The starting design is a 71-residue minibinder set against a phosphoribosyltransferase from Pseudomonadota. Every structure here is computed, and each statement about binding rests on a prediction of interface quality, not on a measurement.

Target sequence: MHADIQGTCGACQRNPPAFASAVALYRYAPPVDHFIRALKFHHDLAMATLLGQSLATAVSNAPAHPDVIVPVPMHPARLRHRGFNQAVEIARPVARELGLAMDLDGVVRVRDTAAQARLTKPERRRNLRRAFEARRDYDGLSVALIDDVMTTGETAHHLARTLLKAGAREVTVWVIARTSSGR

Starting design: MSELVEISIKDGKVSIEFNNDLEKFIKSDDVDYLFIFDEDGNLIYSNEKSPVDDATLQLTTDIAKFFLKRR

The two are predicted to dock like this:
Amino acid sequence: MHADIQGTCGACQRNPPAFASAVALYRYAPPVDHFIRALKFHHDLAMATLLGQSLATAVSNAPAHPDVIVPVPMHPARLRHRGFNQAVEIARPVARELGLAMDLDGVVRVRDTAAQARLTKPERRRNLRRAFEARRDYDGLSVALIDDVMTTGETAHHLARTLLKAGAREVTVWVIARTSSGR
Amino acid sequence: MSELVEISIKDGKVSIEFNNDLEKFIKSDDVDYLFIFDEDGNLIYSNEKSPVDDATLQLTTDIAKFFLKRR
């Protein structure tokens, strides 16, 4: 019951992810992690373009072709502080090269989970469950989520759950890098 | 015209520099990771700490080519 599946309530880390599959270009390990951090630190949108072009090439060979790209949204407070959303900038060349629309406002991040660092681990997971709201109908759409890094997959999991509840047929995850543990 | 591009990492900080003198780059080899490319984007030197798996090498090559193009 615990490690498996639908209709059970339990620790989200033991449940299968809501997304159907994930593609990652690299392991998130040295030196790749340094390059991704440098992108964030330098606000270098040209590096985001490079990484997005590489991702577009990698996913062009994938059997599924989604209907829409959803870059993982950033909480507005973090967007104001950082000045840009890396996921959006990585997604631009992917959308262009695949001929796909980007959906920048159909789902929003409504909780800043970093601002709730005083919460216990279960409380933080519960808040992540409620971190996203759909602002449109995704009925029947196949959605590709794009982000720079995936670690535990919990962000992608909860965003995918939000999209599926909004009617999406399938959610696939495309990232530049992921941790080797993947679980 | 024969510029080399150095990508180096020390204490988690990435530096990208252009130079014509390979021996100068080698003499500063107290960094954690070092990659040196020619003007065509071919890797010509890396330190022993630099990983050589195909994916990492391709990423660093793509970065070098990107900065060479933008000069």

The binder meets a largely hydrophobic patch with its strands and second helix. From the strands, I7, I9 and V14 gather around target F35, while Y33 rests on target P30 and P31. Along the helix, A55, T56, L59, T60, I63 and F66 cover a stretch running from target Y26 to target A46 and L50. Binder D53 forms a salt bridge with target R27. All changes below are in the binder.

## Mutant 1: N19S, F35W, N47R, A55P

With these four changes, predicted affinity increases over the start. Binder F35 only grazed target P31, whereas the larger W35 lies against both target P31 and F35. P55 keeps the alanine's contact with target Y26, binder T56 gains one with target V32, and positions 19 and 47 remain out of contact. The broader aromatic surface may help, though it is not tested alone. This mutant becomes the current lead.

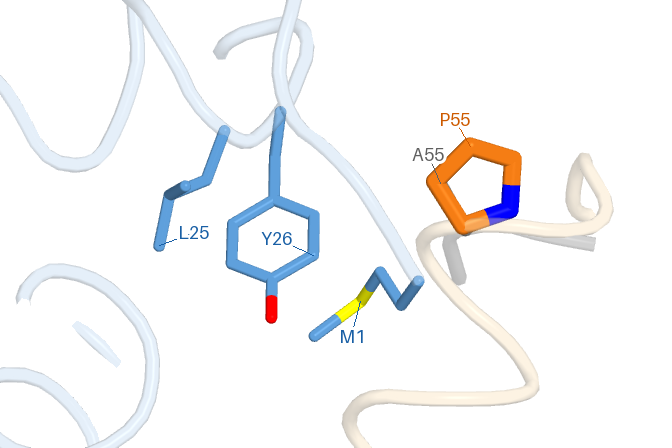
A55P near target L25 and Y26, with the old side chain gray, the new one orange and target residues blue. Dashes in these pictures mark polar contacts in a single prediction; the text goes by what most predictions agree on, which may be fewer bonds.

## Mutant 2: L59H, T60E, F66Y, R70F

The result is a large predicted loss, and the model cannot place the binder reliably. In the lead, L59 and T60 touch target F35, F66 covers target A46 and L50, and R70 brushes target A46. Histidine and glutamate would bring polar groups, one of them charged, against a nonpolar ring, which is a plausible cause. The changes are dropped.

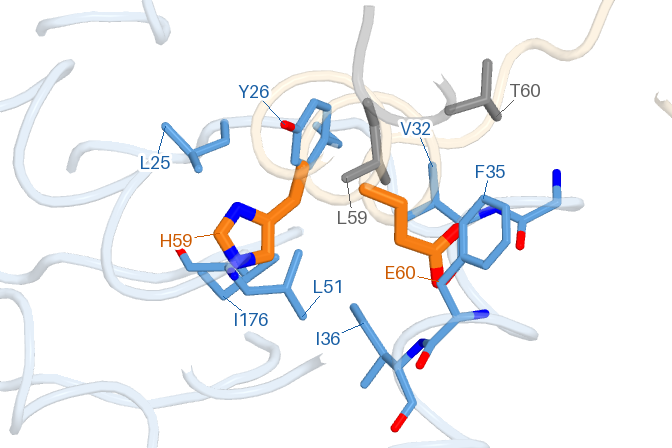
L59H and T60E laid onto the earlier pose, near target Y26, P31, V32 and F35.

## Mutant 3: V14I

Predicted affinity decreases. Valine on the second strand fits against target H34, F35 and A38, and isoleucine keeps H34 and F35 but loses A38. Both side chains are hydrophobic, so the extra carbon probably just fits this space less well. V14 stays.

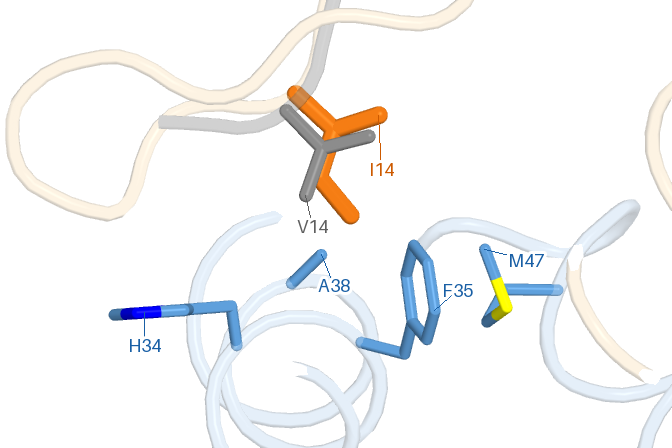
V14I among target H34, F35, A38 and M47.

## Mutant 4: E6V

This single change gives a predicted gain and joins the lead. Neither residue at this first-strand position holds a lasting contact with the target, so the contacts do not explain it. Valine generally suits β-strands and might steady the one carrying binder I7 and I9.

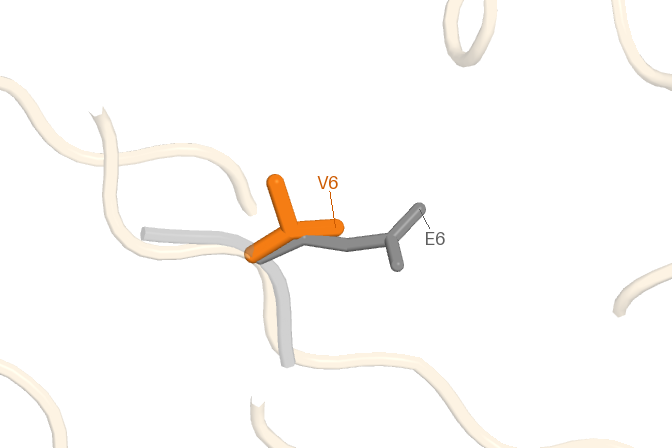
E6V, with no target residue near enough to be drawn.

## Mutant 5: E17D, Y33F, F37H, F67Y

Predicted affinity increases, and all four changes are kept. Binder Y33 touched target P31, and F33 reaches target P30 as well, a natural pairing of an aromatic ring with prolines. Y67 comes lightly against target D44 and A46, while positions 17 and 37 stay off the target. Binder T60 loses its contact with target F35. No one change can be credited.

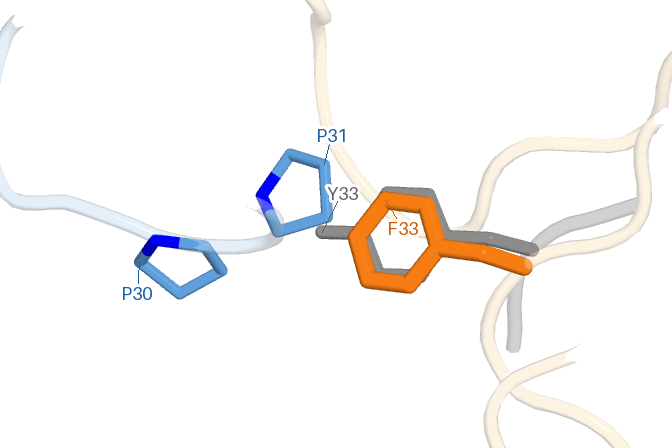
Y33F beside target P30 and P31.

## Mutant 6: V14A, W35K, D53Y, D62H

Here predicted affinity decreases sharply, with no dependable binding mode. Alanine shortens the side chain that met target H34, F35 and A38, and lysine replaces the ring over target P31 with a charged chain. Both could weaken the hydrophobic core. The two aspartates had only slight contacts, D53 with target R27 and D62 with target Y26, L50 and S54. The lead is unchanged.

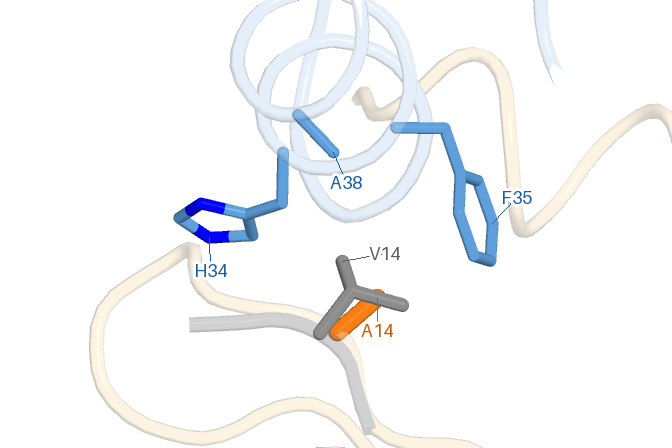
V14A laid onto the earlier pose, facing target H34, F35 and A38.

## Mutant 7: G12A, S50P, Y67W, R70G

A large predicted loss follows, and the set is discarded. W67 does settle against target A46 and M47, and A12 skims target H34 and R37, but P50 and G70 give up light contacts with target P30 and A46, respectively. The strands also rearrange their contacts: binder I9, V14 and F33 lose target P31, H34 and P30, in that order, while binder F33 gains target H34 and W35 gains target F35. The added contact at the edge may come at the expense of the central fit.

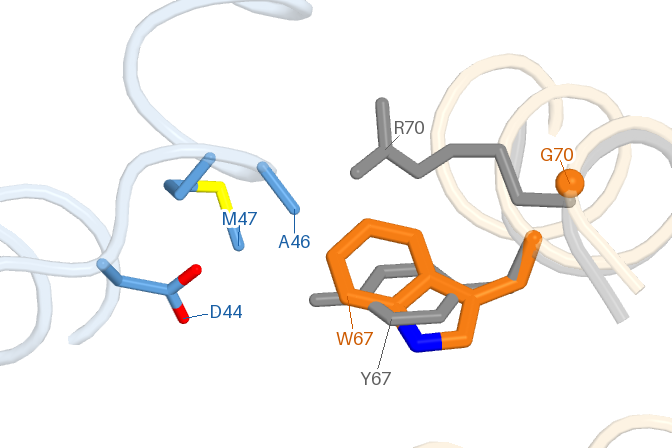
Y67W and R70G near target D44, A46 and M47.

## Mutant 8: F66I

This change alone brings a large predicted loss. The phenylalanine, late in the second helix, spans target A46, T49 and L50. Isoleucine reaches only L50, and the binder shifts on the target. Hydrophobicity is evidently not enough here, and the ring's breadth seems to anchor this end of the interface. F66 is retained.

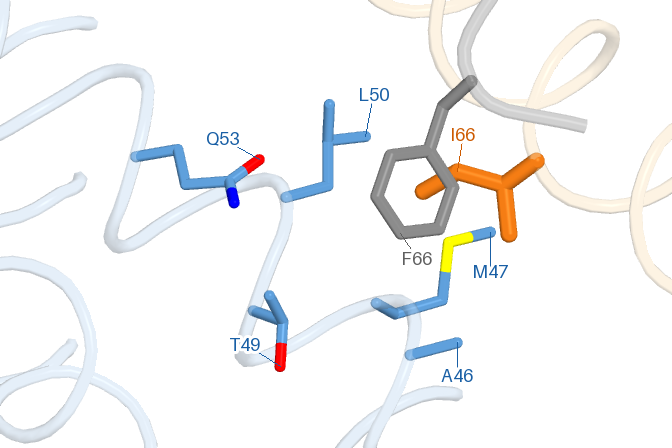
F66I beside target A46, T49 and L50.

## Mutant 9: G12R, L59I, D62Y, I63G

Predicted affinity decreases steeply, and the binder's placement becomes uncertain. In the lead, I63 sits among target F35, M47 and L50. Glycine would leave that space empty and also tends to destabilize helices, making it a likely contributor. L59I reshapes the contact with target Y26 and F35, and the other changes add bulk where contact was slight. None is kept.

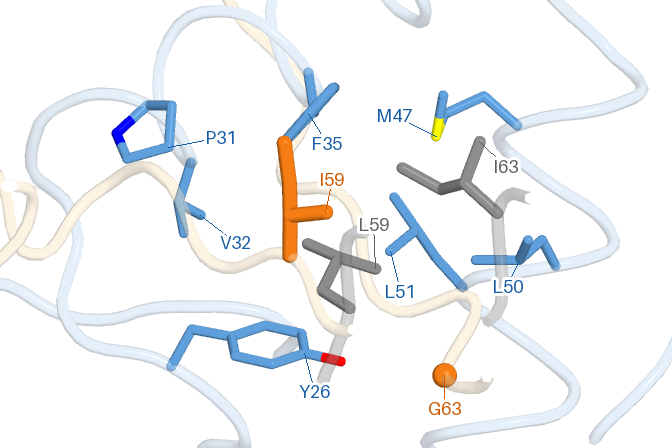
L59I and I63G laid onto the earlier pose, near target Y26, F35, M47 and L50.

## Mutant 10: G12T, F33D, D62S

These changes produce a large predicted loss and are set aside. T12 makes fuller contact with target H34 than glycine did, but D33 no longer meets target P30 or P31. S62 loses a faint contact with target Y26, and binder T56 comes away from target V32. A small carboxylate is a poor substitute for a ring over prolines, which may account for much of the drop.

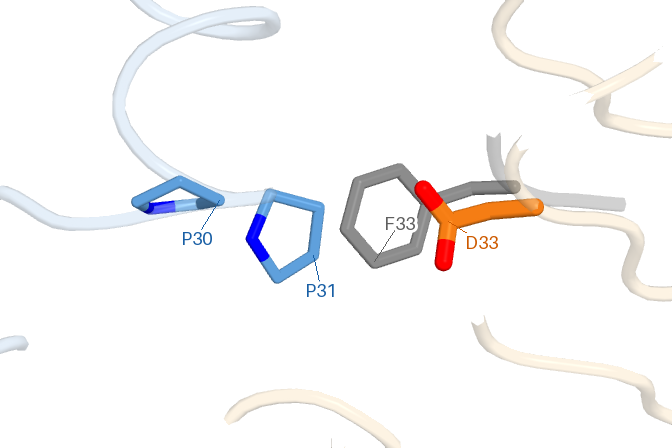
F33D near target P30 and P31.

## Mutant 11: I7T, P55A, L59Q

Predicted affinity decreases greatly, and no trustworthy pose emerges. Binder I7 and L59 both touch target F35, so threonine and glutamine make its surroundings more polar from the strand and the helix at once. P55A restores the starting residue beside target Y26. The polar changes are the likelier cause, and the lead stands.

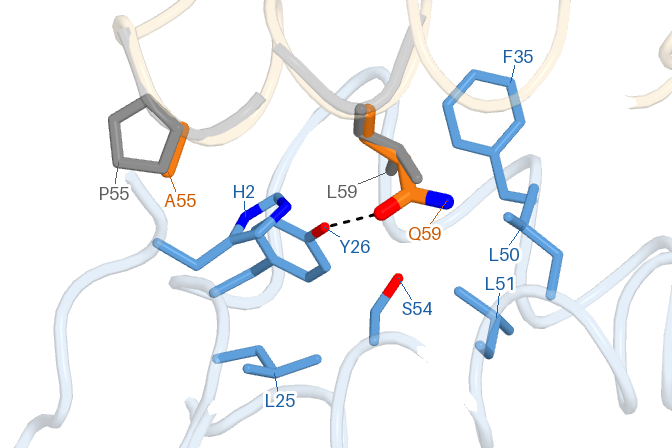
L59Q and P55A near target Y26, F35 and L50.

## Mutant 12: V14F, L59W, D62W, F66I

The prediction is a large loss, with no well-defined complex, so the lead carries on. Rings replace V14 and L59, which both adjoin target F35, and D62, which lay close to target Y26, L50 and S54. Crowding is plausible, but F66I already caused a large predicted loss by itself, so the rings' effect cannot be separated.

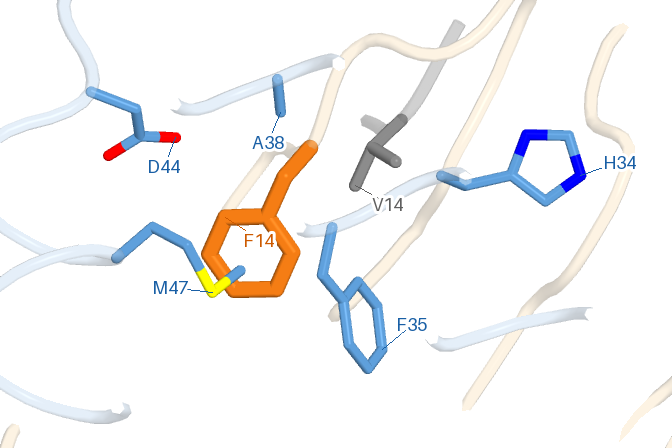
V14F among target H34, F35, A38 and M47.

## Mutant 13: V6E, D17E, F33Y, W35F

Returning these four positions to their starting residues gives a large predicted loss and leaves the pose unresolved. In the lead, F33 covers target P30 and P31, W35 touches target P31, and positions 6 and 17 make no stable contact. The result supports keeping the earlier changes as a group, although such modest differences in contact hardly explain its size.

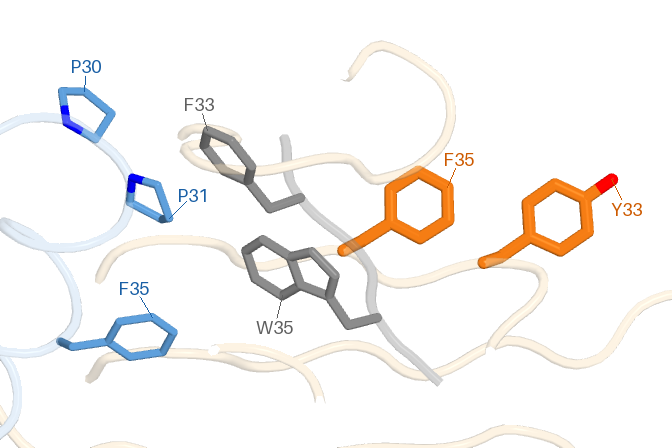
F33Y and W35F laid onto the earlier pose, near target P30, P31 and F35.

## Mutant 14: I9S

With this one change, predicted affinity decreases by a wide margin. Isoleucine on the first strand touches target P31, H34 and F35. Serine keeps only H34, to which it adds a hydrogen bond. Binder D32 and F33 pick up target H34, and F33 also trades target P30 for F35. The new bond apparently cannot repay the lost hydrophobic contact, so I9 stays.

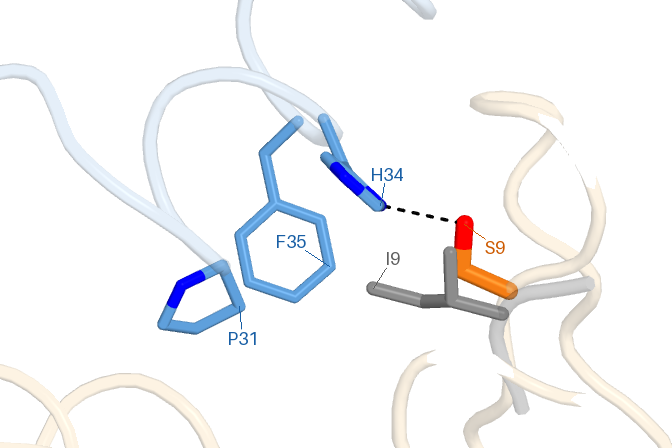
I9S beside target P31, H34 and F35.

## Mutant 15: V52I, T56N, L59V

The three changes yield a predicted gain and enter the lead. Binder T56 touched target P31 and V32. N56 lies against target Y26, R27 and V32 and hydrogen-bonds to the backbone of target R27, A29 and P30, a role suited to an amide that both donates and accepts. V59 adds target P31 and V32 to the leucine's contacts with Y26 and F35, while I52 leaves target P31.

The binder also shifts. The backbone of its D11 hydrogen-bonds to target H42, and K13 rests against that histidine. Binder V14 exchanges target H34 and A38 for M47, and I9 loses target P31. The backbone bonds are an appealing explanation, but the changes are only tested together.

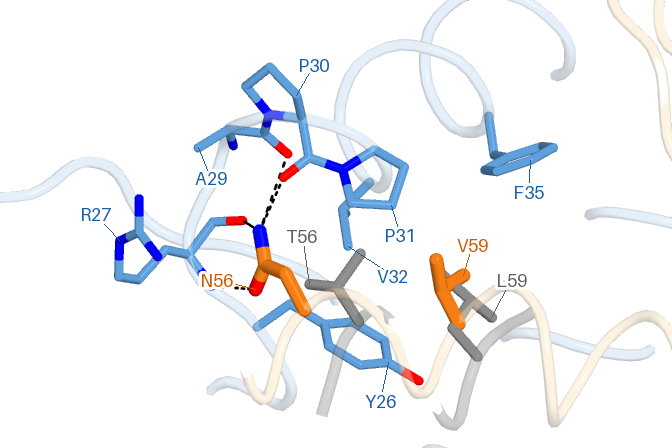
T56N and L59V near target Y26, R27, A29, P30, P31, V32 and F35.

## The final design

Mutant 15 is the best design overall, combining the changes of mutants 1, 4, 5 and 15. Its interface is modelled with confidence and shows a large predicted gain over the start.

Final sequence: MSELVVISIKDGKVSIDFSNDLEKFIKSDDVDFLWIHDEDGNLIYSREKSPIDDPNLQVTTDIAKFYLKRR

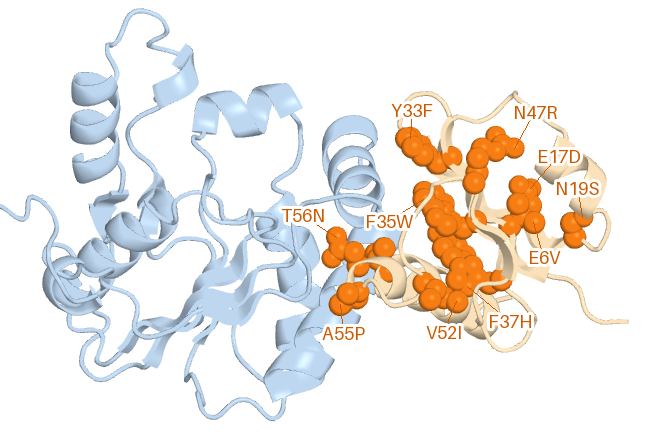
The final complex, with the target pale blue, the binder pale orange and side chains that differ from the start as orange spheres.

## What the target wants

The predictions favor a hydrophobic enclosure around target F35, built from binder I7, I9, V14, W35, V59, T60 and I63. Single changes support isoleucine over serine at binder position 9, valine over isoleucine at 14, and phenylalanine over isoleucine at 66, where the ring covers target T49 and L50. Evidence from combined changes also favors aromatic side chains at 33 and 35, near target P31 and H34. Valine at 6 helps without touching the target.

Polar groups fit best around this core. In the final model, binder N56 bonds to the target's loop backbone, D54 pairs with target R27, and D62 hydrogen-bonds to target Y26 and S54. Binder E48 and the D11 backbone engage target H34 and H42, respectively.

The predictions argue against polar or charged replacements in the core, against stripping side chains from positions 14 or 63, and against extra bulk at 14 or 59, though most of these warnings come from mutants carrying several changes.